# Side-chain requirements of a minibinder against a Marinobacterium peptidase A2 domain-containing protein

Target sequence: MTKYPLAAILLCVAVAPLSPNTQGAEAGTRVALKEGAATTFYIQASVGGLAPMAFMVDTGSGFTTINEQTLVDLQRQDLATYKQDLIGILANGSEIRVPVYTLSSLEVGGCRLAQVDAAVFPGTDRQILGLSALRQVGAFTFSFDPPELLLKQCPQTGLLSADAE

Starting minibinder, 87 residues: GKKTVSELLKDKEVRKDVIAAAKEIRAEAKKEGVTDPDEISLLVRQGMERYILTNYNVDPDDLSRYLAIYAYADGDDDDFFLFLIPA

Co-folded model of the target and the binder:
């Protein structure tokens, strides 16, 4: 009488995209992942031009999240705009407000994403790179060997390479 | 039809049931030797999705959007986030 299956969820499977050959040969950004415990992976990202910090990559999360200190640092430079509150329901039965801010930017391996929504979680340092950020990349490849994220439709790498001109 | 997470959680007895289930799933993961908080959170999310979809008539897409299992405090055996829902 078990209500709780113990199926391991593989957050990412090595994907060999069958797309056109432009995918891996583009000016795509390869971003190293740090493998943690089984099935957990971490990436360095910069929000609003702050120093890079670790985010857990979670393609199963609808939310990108930052901690309260990161929000304070962004607000000092007017780099985060309040969007809405969510209600966080806790295991102790209490409710707390969890604000969502629109971050001016999030940069991963030189790939700059604009206007990324992030929930601000109190009481933890964990920050999560979720679908609210990853969907802006469009197509990406998650590699286990080597552990890396390939971002092939990065707006920064393709859009203004003529910035030098 | 199927309920949203917000509609489901308006029933206080349902809320108590899903909170109790989440704590039980978390405790079982720890009993099986899982120590990494991030791994525990992933296991609890999986178990809670199955539990809720099995026991309640909820929209699966709404559940996937708003079920949010995250640590709340350092050393937080006692407390963690379960849901983030619209205010």
């Amino acid at each position: 009488m078990t209500k709780y299956p113990l199926a391991a969820i593989l957050l990412c499977v090595a994907v060999a995209p069958l797309s056109p050959n432009t995918q891996g040969a583009e000016a795509g950004t390869r971003v190293a992942l740090k493998e943690g415990a089984a099935t957990t992976f971490y990436i360095q990202a910069s929000v609003g031009g702050l120093a890079p910090m670790a985010f857990m990559v979670d393609t199963g999360s609808g939310f990108t999240t930052i901690n309260e200190q990161t929000l304070v640092d962004l607000q000092r430079q007017d780099l985060a705009t309040y969007k809405q509150d969510l209600i966080g329901i806790l295991a102790n039965g209490s409710e707390i407000r969890v604000p969502v801010y629109t971050l001016s930017s999030l940069e991963v391996g030189g790939c700059r994403l604009a206007q990324v929504d992030a929930a601000v979680f109190p009481g933890t340092d964990r920050q999560i790179l979720g679908l609210s950020a990853l969907r802006q990349v469009g197509a990406f490849t998650f590699s286990f060997d080597p552990p890396e994220l390939l971002l092939k439709q990065c707006p920064q790498t393709g859009l203004l390479s003529a910035d030098a001109e | 039809g199927k309920k949203t997470v917000s509609e489901l959680l308006k029933d206080k007895e349902v809320r108590k049931d899903v909170i109790a289930a989440a704590k039980e799933i978390r405790a079982e993961a720890k009993k099986e030797g899982v120590t990494d908080p991030d791994e525990i959170s992933l296991l609890v999310r999986q178990g809670m999705e199955r539990y809720i979809l099995t026991n309640y008539n909820v929209d699966p897409d709404d559940l996937s959007r708003y079920l949010a299992i995250y640590a709340y405090a350092d050393g937080d055996d006692d407390d963690f986030f379960l849901f983030l829902i619209p205010a």

In the starting complex, the binder's second strand paired with target residues Ile87 to Ala91, placing binder Phe81 and Leu84 against a hydrophobic surface around target Val98 and Phe121. The binder's third helix faced a more polar region containing target Asp58 and Arg126.

All structures and effects on binding were computational predictions, not measurements. Each variant was built from and compared with the reference, the best design at that point, and its edits were carried forward only where stated.

## 1. G47W and D79W

G47W with D79W left predicted affinity essentially unchanged. Binder position 47, in the third helix, had no persistent target contact in either form. Loop position 79 exchanged a hydrogen bond to target Asn92 for packing against Leu90, possibly an even trade.

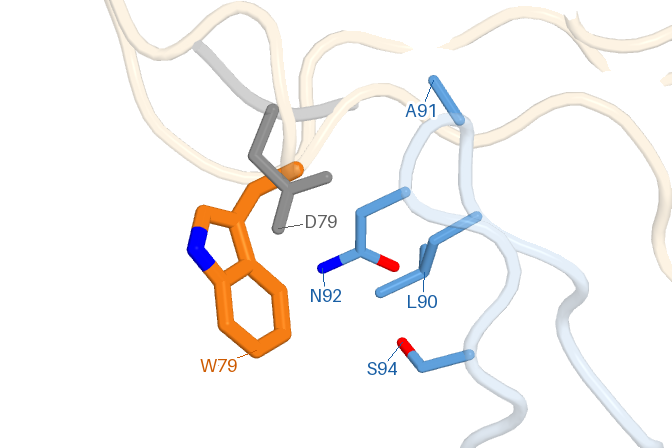
D79W near target Leu90 and Asn92, with the old side chain gray, the new one orange and target residues blue. These views use one predicted model apiece and draw its polar contacts as dashes; a bond that most other predictions lack is treated as absent in the text.

## 2. D61E, I69V and A87S

Predicted affinity rose with D61E, I69V and A87S, and this variant became the reference. Binder positions 61 and 69 made no lasting target contact, while the terminal Ser87 lay against target Ile87 as alanine had. Binder Tyr70 gained packing against target Thr124 and Arg126, but the contacts singled out no edit as responsible.

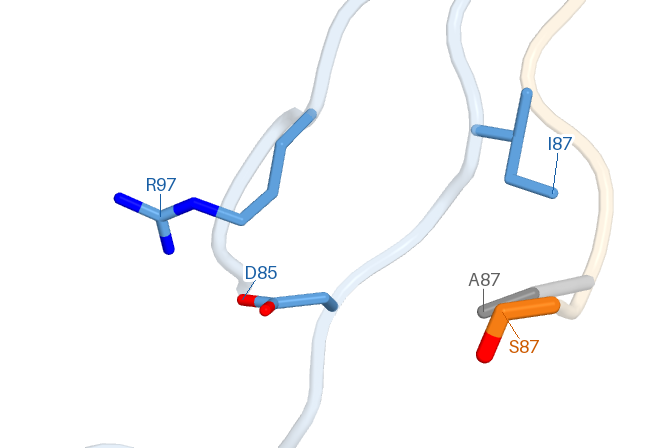
A87S beside target Asp85, Ile87 and Arg97.

## 3. D36P, L42V and I85K

The variant carrying D36P, L42V and I85K underperformed in silico. Binder Pro36 lost the loop's contact with target Ala37, and the shorter Val42 only grazed target Thr40 and Met56, where leucine had packed. Binder Lys85 preserved the strand pairing, so the other edits were the likelier causes.

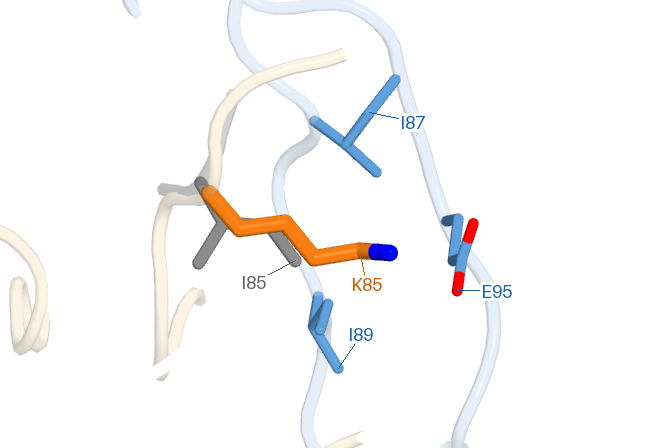
I85K near target Ile87, Ile89 and Glu95, with the old binder superposed on the new pose.

## 4. D38H, S64D and L84E

Together, D38H, S64D and L84E were predicted to weaken binding severely. Binder His38 lost the aspartate's hydrogen bond to target Tyr42 and salt bridge to Arg126, while binder Asp64 lost a backbone hydrogen bond to target Gly62. Binder Leu84 had contacted target Phe63, Leu86, Val98 and Phe121; glutamate retained only Leu86, probably because this hydrophobic surface disfavored a charge.

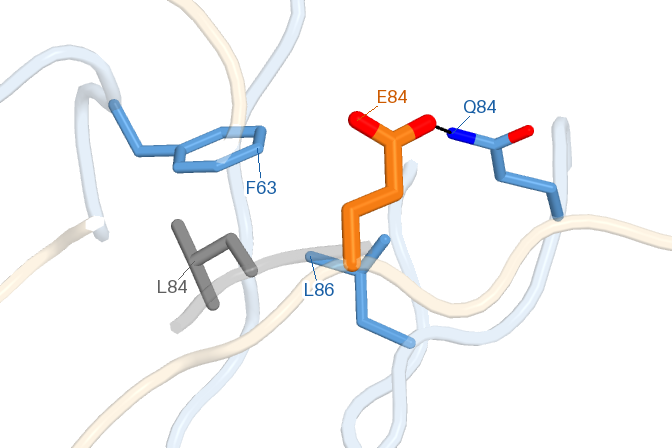
L84E near target Phe63 and Leu86, with the old binder superposed on the new pose.

## 5. P37D, E61M and F83R

Predicted affinity fell sharply with P37D, E61M and F83R. Binder Phe83 had packed against target Ile89 and hydrogen-bonded to its backbone; arginine did neither, suggesting disrupted strand pairing. Binder Asp37 also lost the proline's packing and backbone hydrogen bond with target Arg126, while position 61 remained outside the interface.

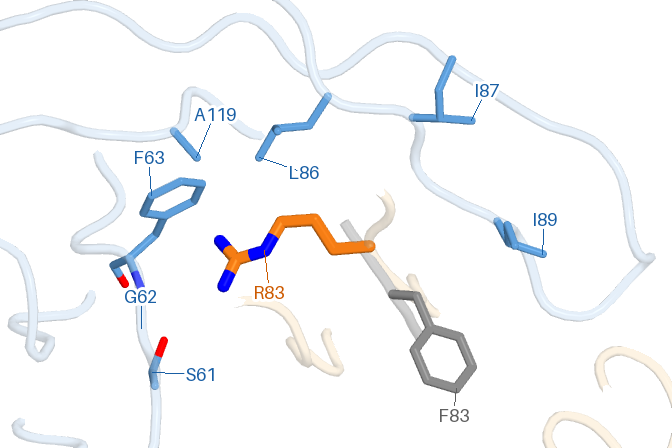
F83R with target Phe63, Ile87 and Ile89.

## 6. R45I, A71Y and F83K

R45I, A71Y and F83K produced a far poorer predicted binder. It could not be placed reliably on the target, so only the former contacts offered clues. Isoleucine could not reproduce binder Arg45's salt bridge to target Asp58, tyrosine added bulk where binder Ala71 had bonded to target Arg126, and lysine replaced the ring resting on target Ile89.

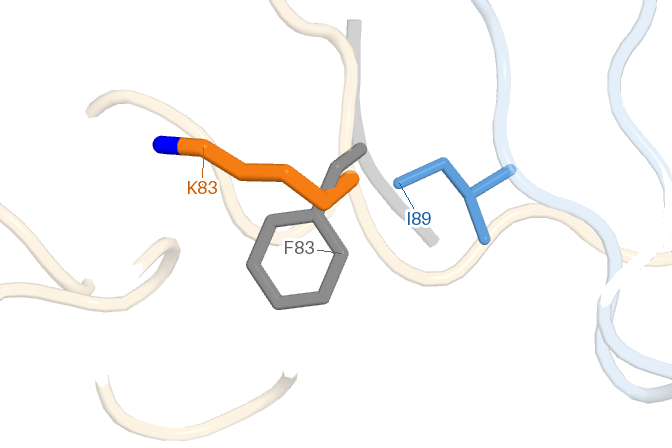
F83K with target Ile89.

## 7. D38F, S41W and P86V

The combination of D38F, S41W and P86V came out behind in the prediction. Binder Asp38 and Ser41 had made polar contacts with target Arg126. Their aromatic replacements lost these, and Phe38's packing against target Asp58 apparently did not compensate. Binder position 86 stayed peripheral.

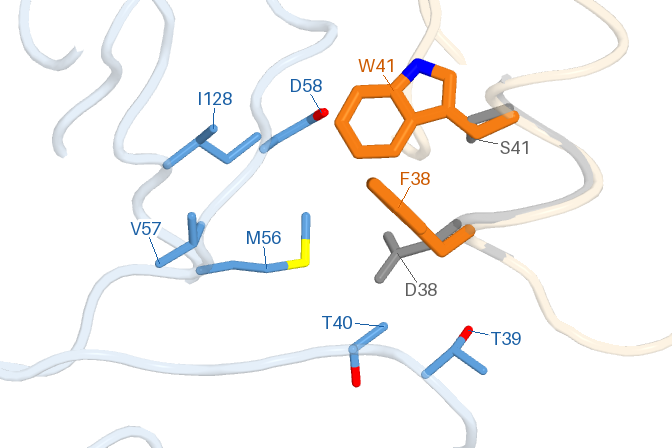
D38F and S41W near target Met56 and Asp58, with the old binder superposed on the new pose.

## 8. A71V and D78K

With A71V and D78K, the variant was roughly level with the reference in silico. Binder positions 71 and 78 lost backbone hydrogen bonds to target Arg126 and Asn92, respectively, while binder Asp77 gained contact with target Ala91. The lost bonds thus appeared dispensable or offset.

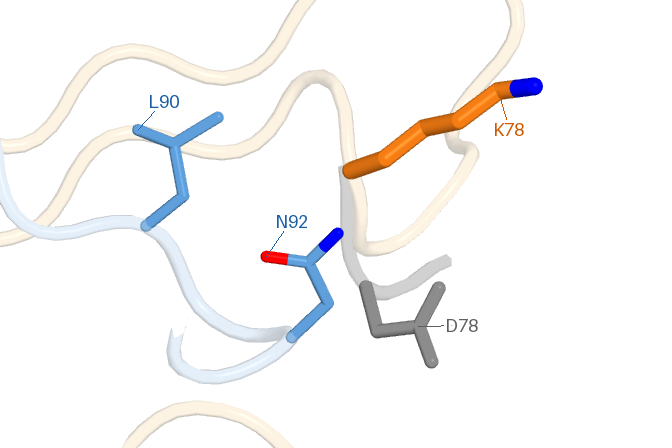
D78K near target Leu90 and Asn92, with the old binder superposed on the new pose.

## 9. P37Q and D79L

P37Q and D79L made no appreciable difference to predicted binding. Binder Gln37 lost the proline's contact with target Arg126, and binder Leu79 settled against target Asn92, which aspartate had only brushed. As in variant 1, position 79 seemed tolerant of a hydrophobic residue.

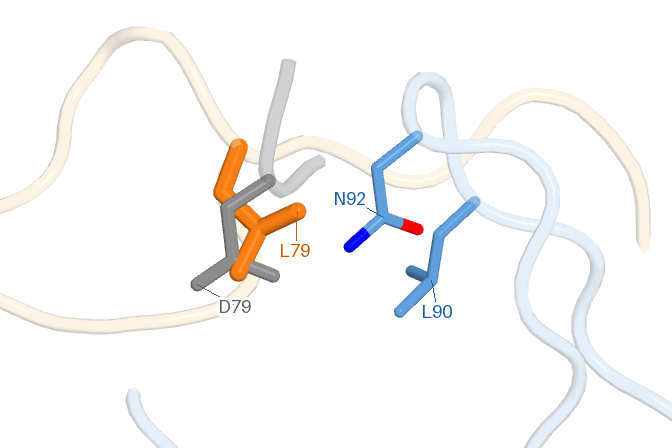
D79L beside target Leu90 and Asn92.

## 10. Y70M and I85R

The variant with Y70M and I85R outperformed the reference in silico and replaced it. In the binder's first strand, Met70 gave up tyrosine's hydrogen bond to target Arg126 but kept contact with Phe121 and reached Ile128, plausibly helped by its flexibility. Binder Arg85 maintained the strand pairing and added a salt bridge to target Glu95.

Elsewhere, binder Arg65, Ala68 and Val69 gained contacts with target Phe63, Phe121 and Arg126, respectively, although hydrogen bonds from binder Lys23 and Asp78 disappeared. Neither edit was tested alone.

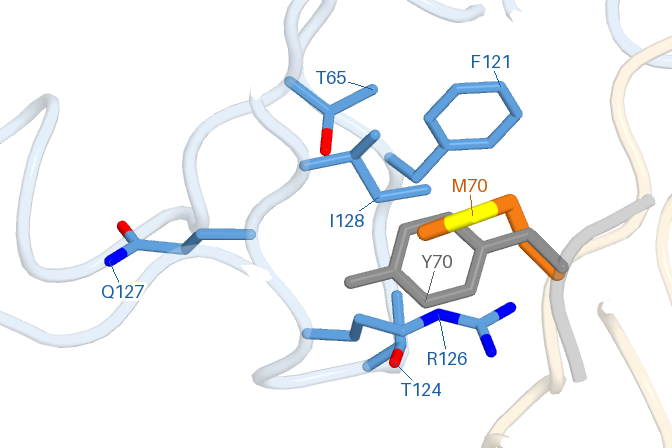
Y70M among target Phe121, Arg126 and Ile128.

## 11. V69T and M70F

Predicted affinity fell after V69T and M70F. Binder Thr69 lost the backbone hydrogen bond to target Arg126. Binder Phe70 retained methionine's partners and added target Thr65, yet binder Tyr72 left target Ile96. Either edit may have shifted the first strand.

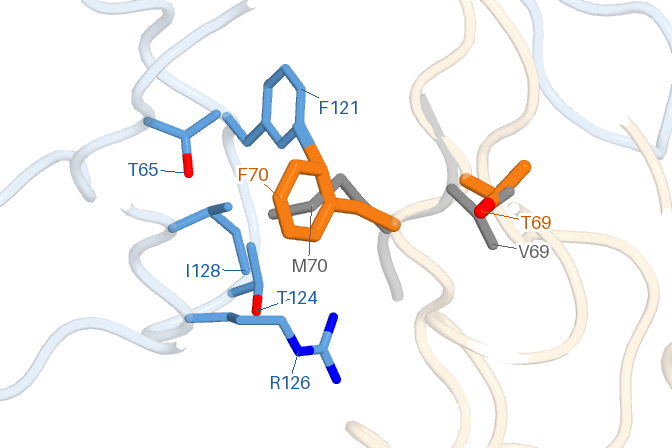
M70F and V69T near target Thr65, Phe121 and Arg126.

## 12. E39Q, R65N and R85I

E39Q, R65N and R85I gave a poorer predicted binder. Restoring isoleucine at binder position 85 removed the salt bridge to target Glu95, and the shorter Asn65, in the binder's fourth helix, scarcely reached target Phe63. Both losses may have mattered, whereas binder Gln39 still contacted target Ala37.

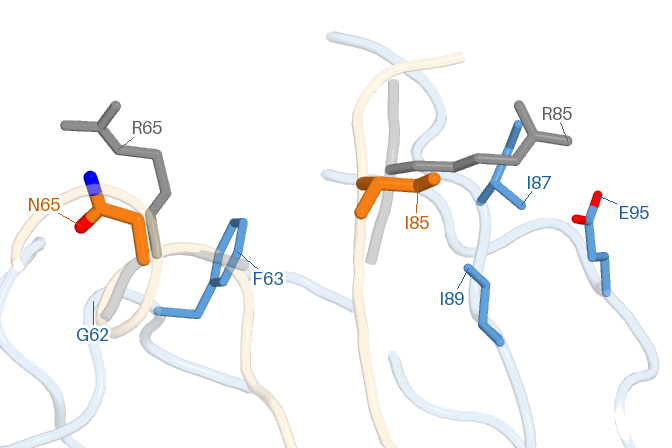
R85I and R65N with target Phe63, Ile89 and Glu95.

## 13. E39T and P86H

The edits E39T and P86H were predicted to weaken binding. Binder Thr39 largely lost glutamate's packing against target Ala37. Binder His86 gained firmer contact with target Leu86, but the neighboring binder Ser87 lost its hydrogen bond to target Asp85, suggesting a displaced chain end.

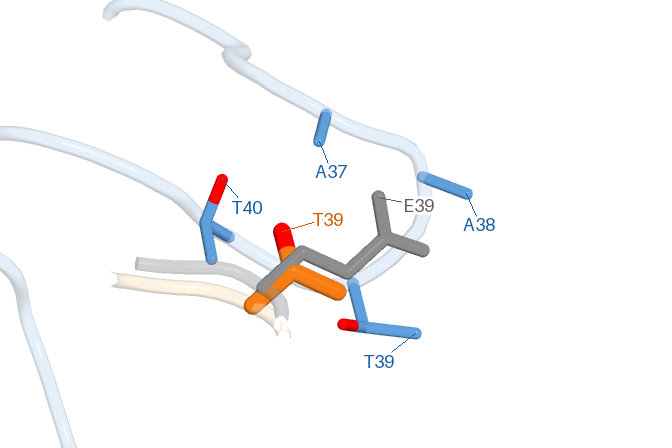
E39T beside target Ala37 and Thr40.

## 14. E39Q, E61K and R65N

Combining E39Q, E61K and R65N put the variant behind in the prediction. Binder Gln39 left target Ala37, binder Asn65 again barely reached target Phe63, and binder Lys61 made no stable contact. Binder Tyr72 also lost packing against target Leu90, Ile96 and Pro122, an indirect change the edited contacts did not explain.

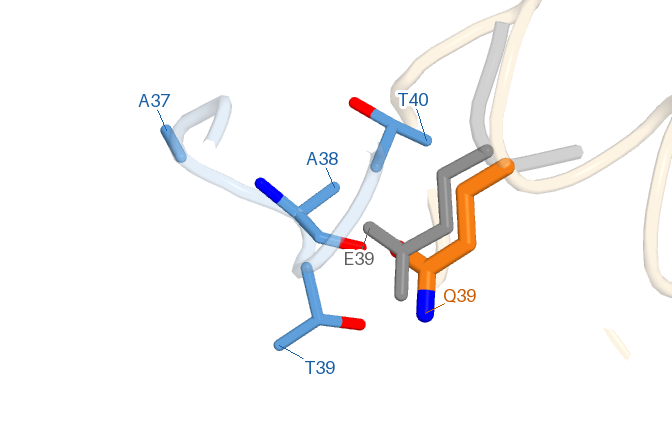
E39Q beside target residues Ala37 to Thr40.

## 15. M70Y and S87P

M70Y with S87P underperformed in silico. The restored binder Tyr70 contacted target Phe121 and Thr124 but not Arg126 or Ile128. Binder Pro87, lacking both a hydroxyl and an amide hydrogen, could not donate serine's hydrogen bond to target Asp85. Either loss could have contributed.

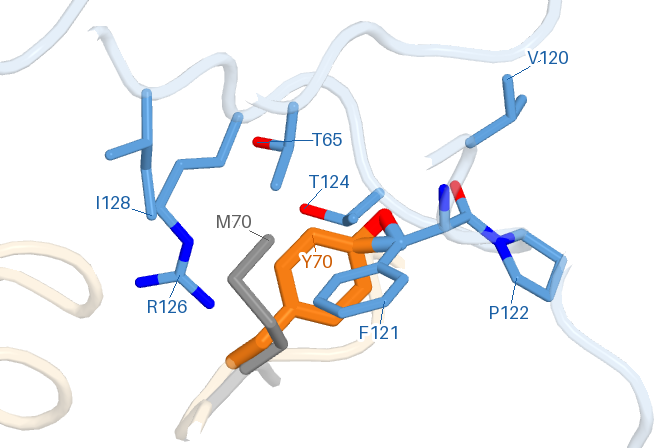
M70Y among target Phe121, Thr124 and Ile128.

## 16. D36S, R45H and F80I

Predicted affinity dropped with D36S, R45H and F80I. Binder His45, shorter than arginine and mostly neutral, lost the salt bridge to target Asp58 and the hydrogen bond to Gly60, a plausible cause. However, binder Ser36 also loosened from target Ala37, and binder Ile80 kept only its backbone bond to target Ala91.

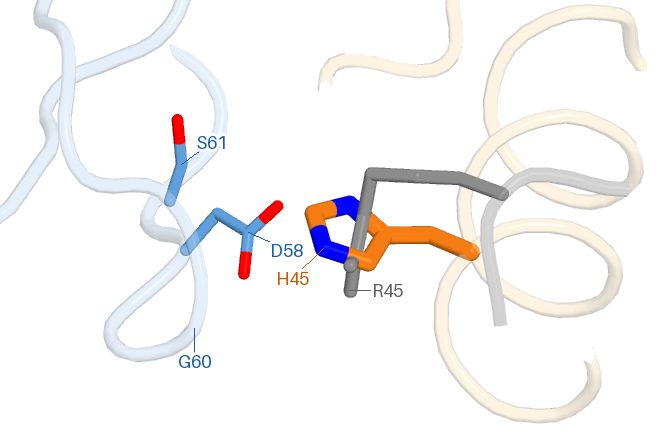
R45H near target Asp58, Gly60 and Ser61.

## The final design and the target's preferences

Variant 10 was the best design and a far better predicted binder than the start, with a confidently modelled interface. It carried D61E, I69V, Y70M, I85R and A87S.

Final sequence: GKKTVSELLKDKEVRKDVIAAAKEIRAEAKKEGVTDPDEISLLVRQGMERYILTNYNVDPEDLSRYLAVMAYADGDDDDFFLFLRPS

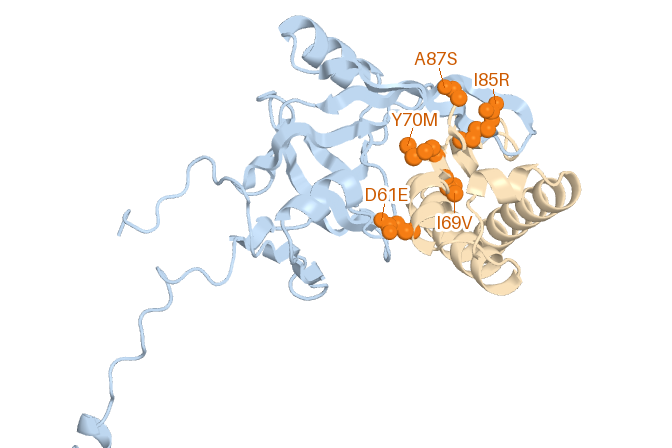
The final complex, with the target pale blue, the binder pale orange and side chains differing from the start as orange spheres.

Because edits always came in groups, preferences at single positions remained inferences. The predictions favored an intact binder strand from Phe80 to Arg85, paired with target Ile87 to Ala91. Along it, they favored hydrophobic side chains at binder positions 83 and 84, beside the never-edited Phe81, and an arginine at 85 reaching target Glu95. They also favored a flexible, nonpolar binder Met70 over aromatic residues against target Phe121 and Ile128, and a long side chain at binder position 65 against target Phe63.

Among polar contacts, the predictions favored binder Asp38 and Ser41 facing target Arg126, binder Arg45 facing target Asp58, and a hydrogen-bond donor at binder position 87. Binder positions 47, 78 and 79 appeared tolerant. The changes to avoid were those found in variants with lower predicted affinity, chiefly charges at binder positions 83 or 84, aromatic rings at 38, 41 or 70, and shorter side chains at 45 or 65.